# Reading a nanobody interface on a cyanobacterial FHA domain

The target is an FHA domain-containing protein from Cyanophyceae, and the binder is a nanobody. Residues are numbered sequentially along each chain.

Target sequence: MSQPTQPDSVTQLQAHQPRLVHVRTGTVVQIPRHQNVLLMGKPNDHLPPDINVAVFPDADVVSRIHARLVVQDAQLAIEDMGSTNGTYVNGQRLRPGERCSLQVGDWIALGKEDKVTFLLQQE

Starting binder sequence: QVQLVETGGGLVQAGGSLRLSCVASGGTSRILQMGWFRQAPGKERDFVAGILTSGGLTYYQDSVKGRFTISRDNAKNTVYLQMNSLKPEDTAVYYCKARSRPISEGPRFNNVWGRGTLVTVSS

Here is the predicted structure of the unmutated complex.
């Protein structure tokens, strides 16, 4: 198991900050600590994404309003927002309305065939 | 229940190579992804490499990319970590991890960890 004992009251340690890494390109997507919900998708007129995936290859498999990350200090989860091609965690498609808890090392794909896939990491 | 056994650790000179094996047993058809983590003395357990079973997609920590290769033998339910050009900084206990579907109702995914295998790289 991991070793304990990091000071948390005086020095802010950044080693536990979550991030998504786009697997194909290696691009790091930071997860802001101040937001409880981050929308993932492509630019649109209604709910602009917090995480704009249009910049990645093969993003046409991704819906404009695709998924959302629910972010809390110790907990991260993902929900599909009614996407056309689905949201997958570790190769398993999420069910409608399912909020799936994530851990470091989990694989998150937006759309089919692993075309837009992220790995959850920590710094 | 899935069980993981790591082998292949040992003492090696800097610049040398080792191959780690992780044999999975018990309900292996439920395994969705496997990976290697490592814990150096005084540090937290860190991600090294991962493989998604459904598509074979792999990902590597930057510090090992180009030196380490993860691979999987589906017939043997075994994941390998080929470690080349080893450095003293690679000294750690290496842990195999699997993330699987549960047998019964409960969390969306279960974690299984091996007991670890020590790799020591001397200068």
């Amino acid at each position: 198991m991991s070793q304990p004992t990091q000071p948390d009251s005086v020095t802010q340690l950044q080693a536990h900050q979550p991030r998504l890494v786009h697997v194909r390109t290696g691009t790091v997507v930071q997860i802001p600590r101040h937001q409880n919900v981050l929308l993932m998708g492509k630019p649109n007129d209604h709910l602009p994404p917090d995480i704009n995936v249009a910049v990645f290859p093969d993003a046409d498999v991704v819906s404009r309003i695709h998924a959302r990350l629910v972010v809390q200090d110790a907990q991260l989860a993902i929900e599909d927002m009614g996407s056309t091609n689905g949201t997958y965690v570790n190769g398993q498609r999420l069910r409608p309305g399912e909020r799936c808890s994530l851990q470091v090392g989990d694989w998150i794909a937006l759309g089919k065939e692993d075309k837009v896939t992220f790995l959850l990491q920590q710094e | 229940q899935v069980q993981l056994v790591e082998t292949g650790g040992g003492l090696v000179q800097a610049g040398g190579s080792l191959r780690l094996s992780c044999v999975a047993s018990g309900g292996t058809s439920r395994i969705l992804q496997m990976g290697w983590f490592r814990q150096a003395p005084g540090k937290e357990r860190d991600f090294v490499a991962g493989i998604l079973t459904s598509g074979g997609l792999t990902y590597y920590q930057d510090s090992v990319k180009g030196r380490f290769t993860i691979s999987r033998d589906n017939a043997k339910n075994t994941v390998y970590l080929q470690m080349n050009s080893l450095k003293p900084e690679d000294t750690a206990v290496y842990y195999c991890k699997a993330r699987s579907r549960p047998i019964s109702e409960g969390p969306r995914f279960n974690n299984v960890w091996g007991r670890g295998t020590l790799v020591t790289v001397s200068s």

Every complex described here is a computed model, and every binding outcome is a prediction from such models, not a measurement.

## CDR3 and its charged and aromatic side chains

The first mutant is S104E, in the binder's CDR3. When this change is applied, predicted contact with the target should persist essentially unchanged, so the parent stays as it is. S104 makes no steady contact with the target, and neither does E104. A new negative charge that meets nothing probably has little to act on.

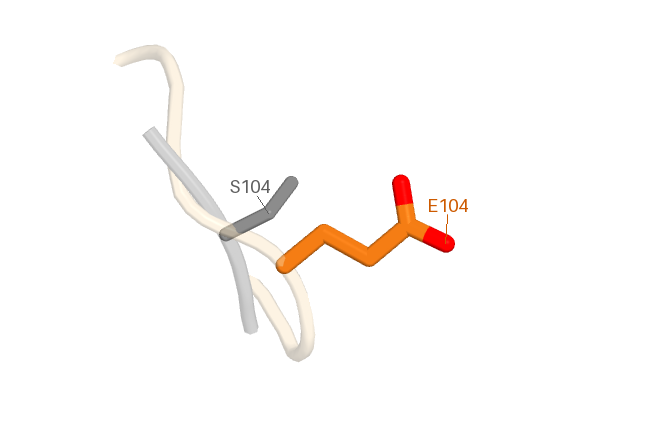
S104E in close-up, with the old side chain in gray and the new one in orange; no target residue, which would be blue, is close enough to be drawn. Dashes in these pictures mark polar contacts in a single prediction; the description keeps to bonds found in a majority of the models.

The I51V/R108F mutant pairs a CDR2 change with one in CDR3. It is thought to leave this binder far less able to bind the target, and the parent is kept. In the parent, I51 only grazes the target's W107. R108 does much more: it hydrogen-bonds to the backbone of R93, forms a salt bridge with E98 and packs against C100, although it also sits near the like charge of R95. The mutant's model is too uncertain to show what replaces these contacts. Phenylalanine cannot pair with E98, which may contribute, but the two changes are not separated.

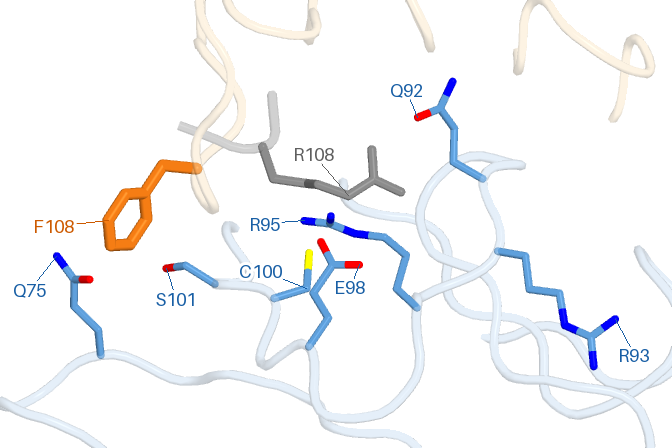
R108F in close-up, with target residues including R93, R95, E98 and C100.

R99H/F109V alters two CDR3 positions. If the binder is given this pair, it will likely bind the target much worse, and the parent stands. R99 forms a salt bridge with D106 and a hydrogen bond to Q103, packing on both. F109 lies against V89, N90, Q92 and C100. No reliable arrangement emerges for H99 or V109. Histidine is a weaker partner for an acid than arginine, and valine is smaller than phenylalanine, so either loss could matter; the pair cannot say which dominates.

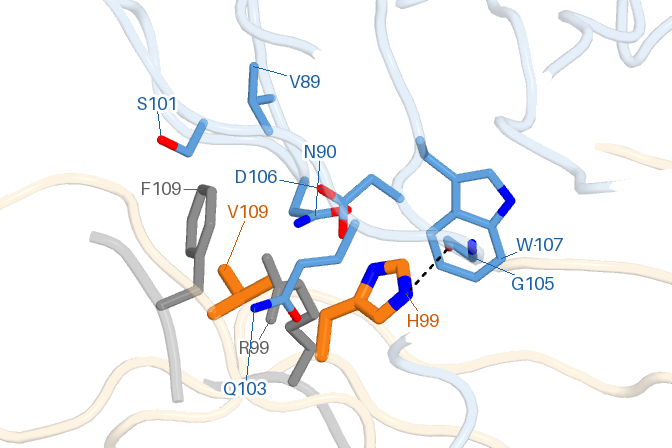
R99H and F109V in close-up, with target residues including V89, N90, Q103 and D106.

## CDR2 beside G91 and D114

S54R places a long, charged side chain in CDR2. In this binder, the change is not predicted to alter binding appreciably, and the parent is retained. S54 makes only slight contact with the target's G91, whereas R54 packs against that glycine and hydrogen-bonds to its backbone. The added contacts bring no clear predicted benefit. One possible reason is that G91 offers no side-chain charge for arginine to pair with.

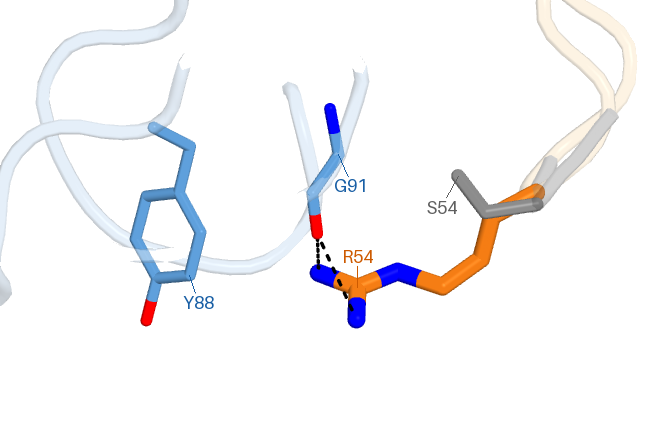
S54R in close-up, with target residues Y88 and G91.

G55S changes the neighboring CDR2 position. After it, the binder is predicted to show a gain in affinity over the running best, so S55 is carried forward into the parent. G55 has no side chain and merely brushes D114, a loop residue on the target. S55 forms a hydrogen bond to it. A small polar group beside an acid is a plausible source of the gain.

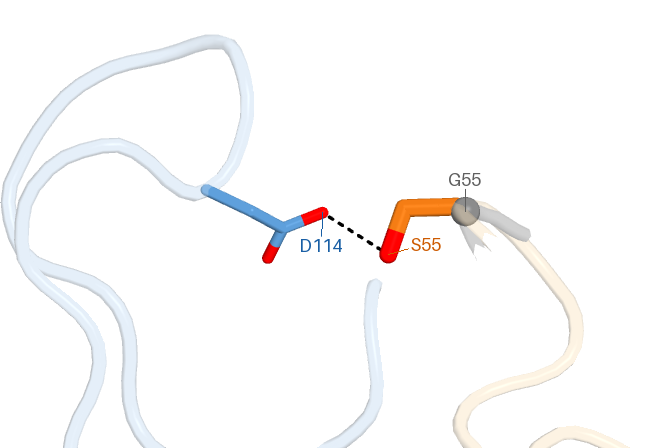
G55S in close-up, with target residue D114.

## G106, L52 and N111 across the binding face

G106S adds a small side chain to a CDR3 glycine. The binder's predicted grip on the target is thereby greatly loosened, and the parent keeps G106. The glycine has no steady target contact, while S106 comes lightly against R95 and E98. The whole pose shifts: F47 now packs on V104, D62 pairs with R19 and P107 packs on E98, but Q33 loses its contacts with N90, and L32 no longer packs on Q92. The extra side chain may be poorly accommodated here, even though serine is small.

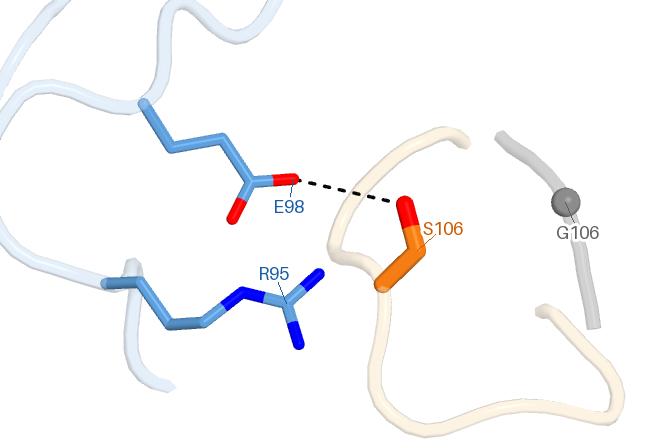
G106S in close-up, with the old binder laid onto the new pose and target residues R95 and E98.

L52V shortens a hydrophobic side chain in CDR2. With this change, contact with the target should weaken severely, according to the prediction, and L52 remains in the parent. L52 packs on both N90 and W107; V52 retains only the contact with W107, and the binder settles into a different pose. Both residues are hydrophobic, so the likelier problem is valine's smaller size.

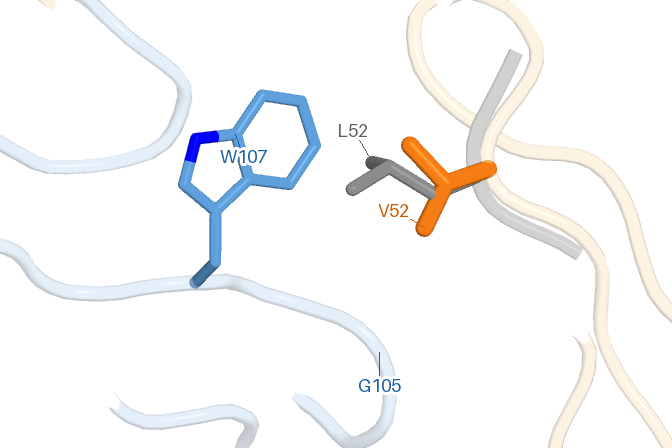
L52V in close-up, with the old binder laid onto the new pose and target residues G105 and W107.

N111H replaces one polar CDR3 side chain with another. The variant is thought to leave the binder about as able to bind the target, and the parent stays unchanged. N111 hydrogen-bonds to Q103, but H111 only grazes it. Elsewhere F47 gains packing on G105, while R99 loses its packing on D106. The near-parity suggests that the hydrogen bond from N111 is not critical.

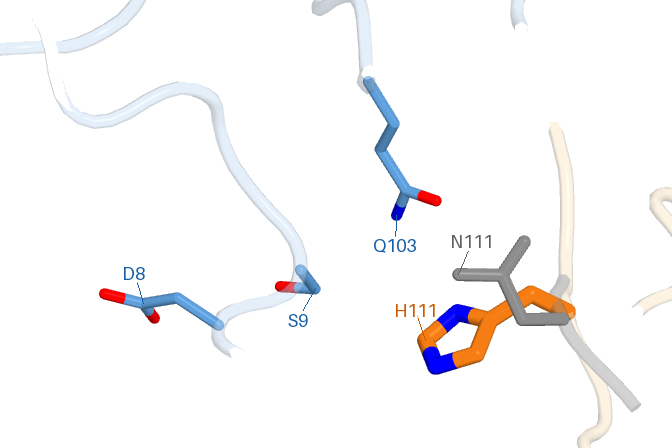
N111H in close-up, with target residues D8, S9 and Q103.

## CDR2 against the target's strands

S55A/L57F changes two CDR2 positions together. If the binder is given both, it will likely bind the target far worse, and the parent holds. S55 supplies the hydrogen bond to D114, while L57 packs on V23, W107 and T117. The mutant's model does not fix where A55 and F57 rest. Alanine cannot make the serine's side-chain hydrogen bond, and phenylalanine is bulkier than leucine. Either could contribute, but this mutant does not isolate them.

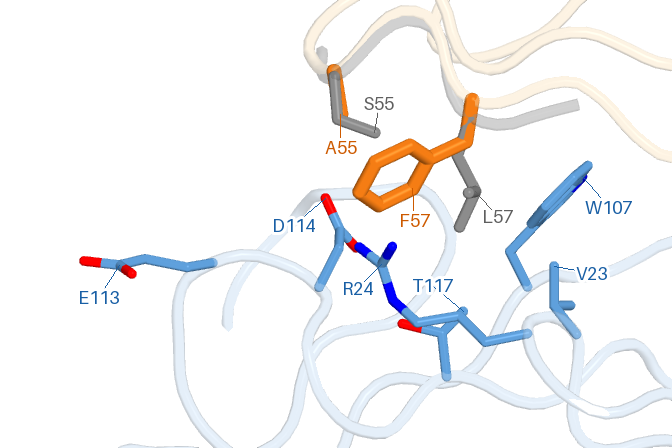
S55A and L57F in close-up, with the variant laid onto the parent's pose and target residues including V23, W107, D114 and T117.

Y59R exchanges an aromatic CDR2 residue for a charged one. In this binder, the change is predicted to reduce binding sharply, so Y59 stays. The tyrosine packs across V21, V23, W107 and L119, all on the target's strands. R59 still touches W107 and L119 but gives up both valines. The hydrogen bond from E44 to H16 is also lost, while R108 gains packing on E98. A positive charge is probably a poor match for this largely hydrophobic patch.

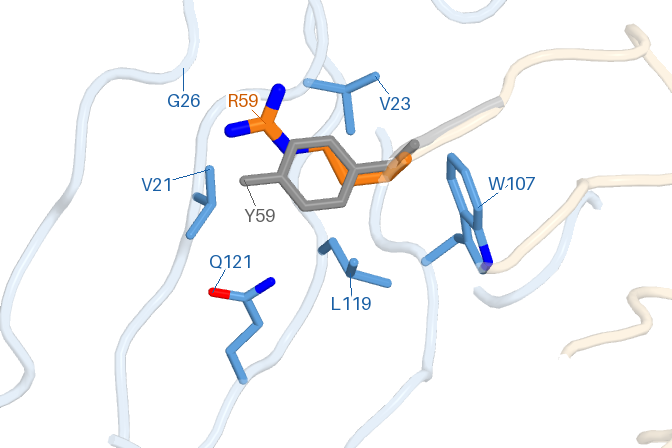
Y59R in close-up, with target residues including V21, V23, W107 and L119.

## CDR1 and CDR3 around N90 and Q103

Q33S/N111G trims one side chain in CDR1 and another in CDR3. After the pair, the binder is predicted to show a gain in affinity over the running best, and both changes enter the parent. Q33 hydrogen-bonds to N90 and to the backbone of G105, and packs on N90 and W107. S33 keeps only the hydrogen bond to N90. G111 loses N111's bond to Q103 and just brushes that residue. Elsewhere, F37 packs on V104, K97 hydrogen-bonds to the backbone of V104 and R108 packs on E98. Smaller side chains may allow these new contacts, but the gain cannot be assigned to either change alone.

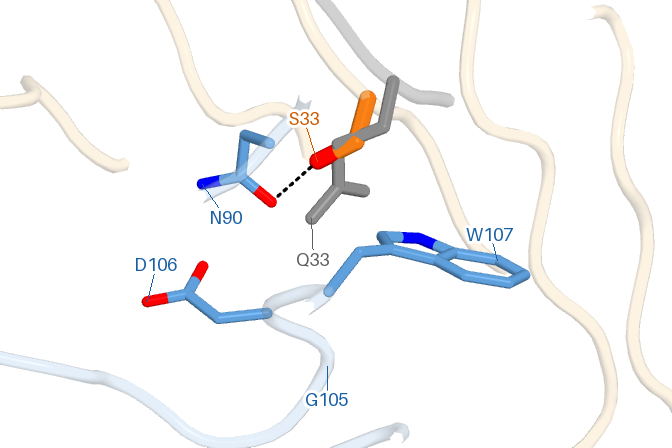
Q33S in close-up, with target residues N90, G105, D106 and W107.

K97Y trades a charged CDR3 side chain for an aromatic one. The predicted grip on the target is kept much as it was, and the parent still carries K97. The lysine hydrogen-bonds to Q103 and to the backbone of V104. Y97 only skims both, and S33 loses its hydrogen bond to N90. The contacts alone would suggest a cost, so they do not explain the near-parity.

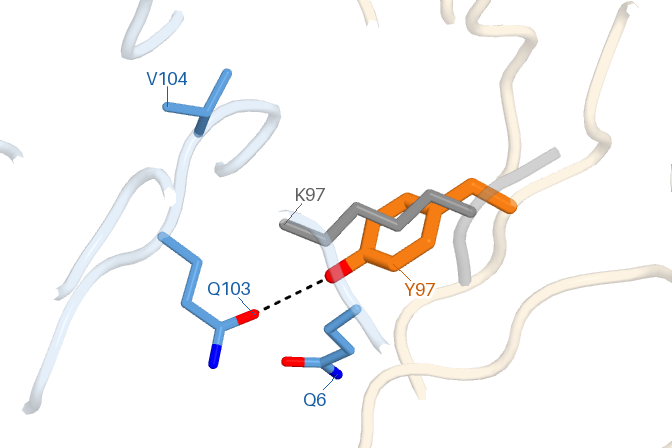
K97Y in close-up, with target residues Q6, Q103 and V104.

L32V/I103T joins a CDR1 change to one in CDR3. With both in place, contact with the target should persist about as before, by prediction, and the parent is unaltered. V32 packs on N90 and Q92 just as L32 does. Position 103 has no steady target contact with either isoleucine or threonine. Valine is smaller but still hydrophobic, which probably suffices at position 32.

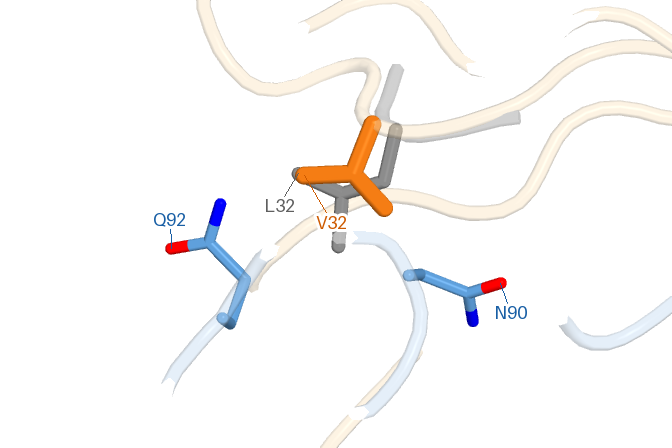
L32V in close-up, with target residues N90 and Q92.

## CDR3 facing D106 and N90

R99M removes a positive charge from CDR3. The variant is thought to leave this binder less able to bind the target, a plain rather than drastic loss, and R99 is kept. The arginine forms a salt bridge with D106, hydrogen-bonds to Q103 and packs on it. M99 retains only the packing, and the S33 hydrogen bond to N90 disappears too. Methionine has no charge to offer D106, the most likely reason for the loss.

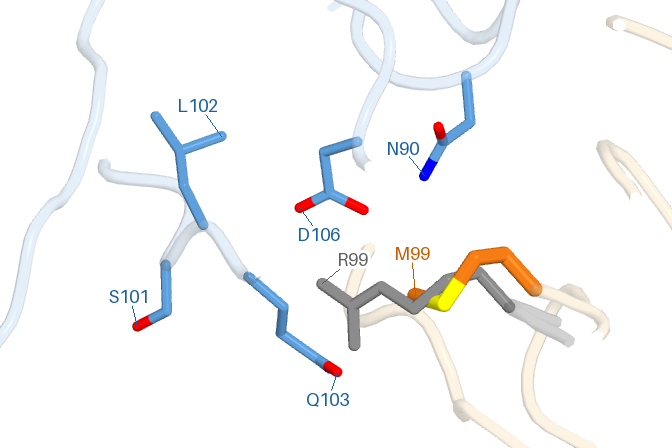
R99M in close-up, with target residues including N90, Q103 and D106.

F109Q puts a polar side chain in place of an aromatic one in CDR3. Given this change, the binder will likely bind the target better, and Q109 joins the parent. F109 packs on V89, Q92 and C100; Q109 instead hydrogen-bonds to N90 and to the backbone of V89. The pose shifts, with S33 and R99 now packing on N90, while R108 loses its contacts with R93 and E98. The polar side chain may suit N90 well enough to offset those losses.

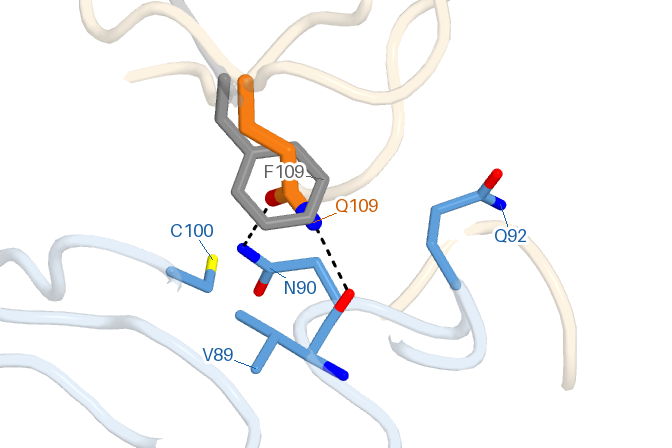
F109Q in close-up, with target residues V89, N90, Q92 and C100.

The overall best design therefore carries Q33S, G55S, F109Q and N111G. It is predicted to bind far better than the starting binder, with a confidently modeled interface.

Final binder sequence: QVQLVETGGGLVQAGGSLRLSCVASGGTSRILSMGWFRQAPGKERDFVAGILTSSGLTYYQDSVKGRFTISRDNAKNTVYLQMNSLKPEDTAVYYCKARSRPISEGPRQNGVWGRGTLVTVSS

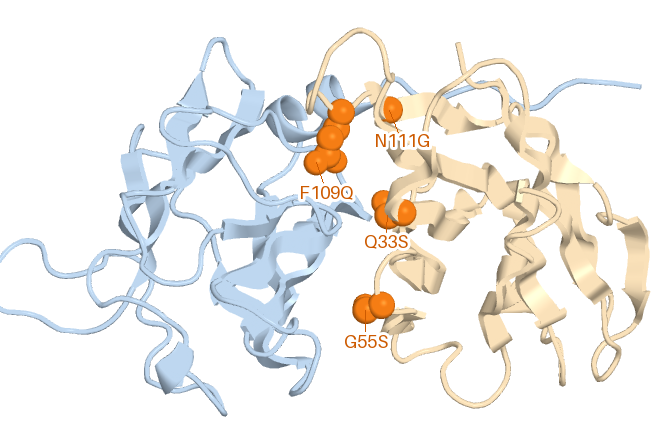
The whole final complex, with the target in pale blue, the binder in pale orange and the side chains that differ from the start as orange spheres.

## What this target wants from a binder

The predictions favor a hydrophobic CDR2 face against the target's strands. Y59 should stay aromatic, spanning V21, V23, W107 and L119, since arginine there is costly. L52 should keep its full length against N90 and W107. Leucine at position 57 also fits this surface, though the case against phenylalanine is clouded by the change made alongside it.

Around that face, polarity and charge need matching partners. Serine at position 55 suits D114. R99 suits D106: methionine loses ground there, and histidine fares badly in a pair that also alters F109. At position 109, glutamine's hydrogen bonds to N90 and the backbone of V89 look better than phenylalanine's packing. Valine offers neither, but its poor result is shared with R99H.

Small residues also have a place. G106 is best left without a side chain. Serine at position 33 and glycine at position 111 work well together, without showing which matters more. Positions 32, 54, 97 and 104 tolerate the changes tried, so more contacts there need not mean better predicted binding.

R108 remains an open question. Replacing it alongside I51 is very unfavorable, yet the best design no longer relies on its salt bridge to E98. Above all, the predictions warn against putting charge on the hydrophobic patch, shortening L52, crowding G106 or removing the positive charge that faces D106.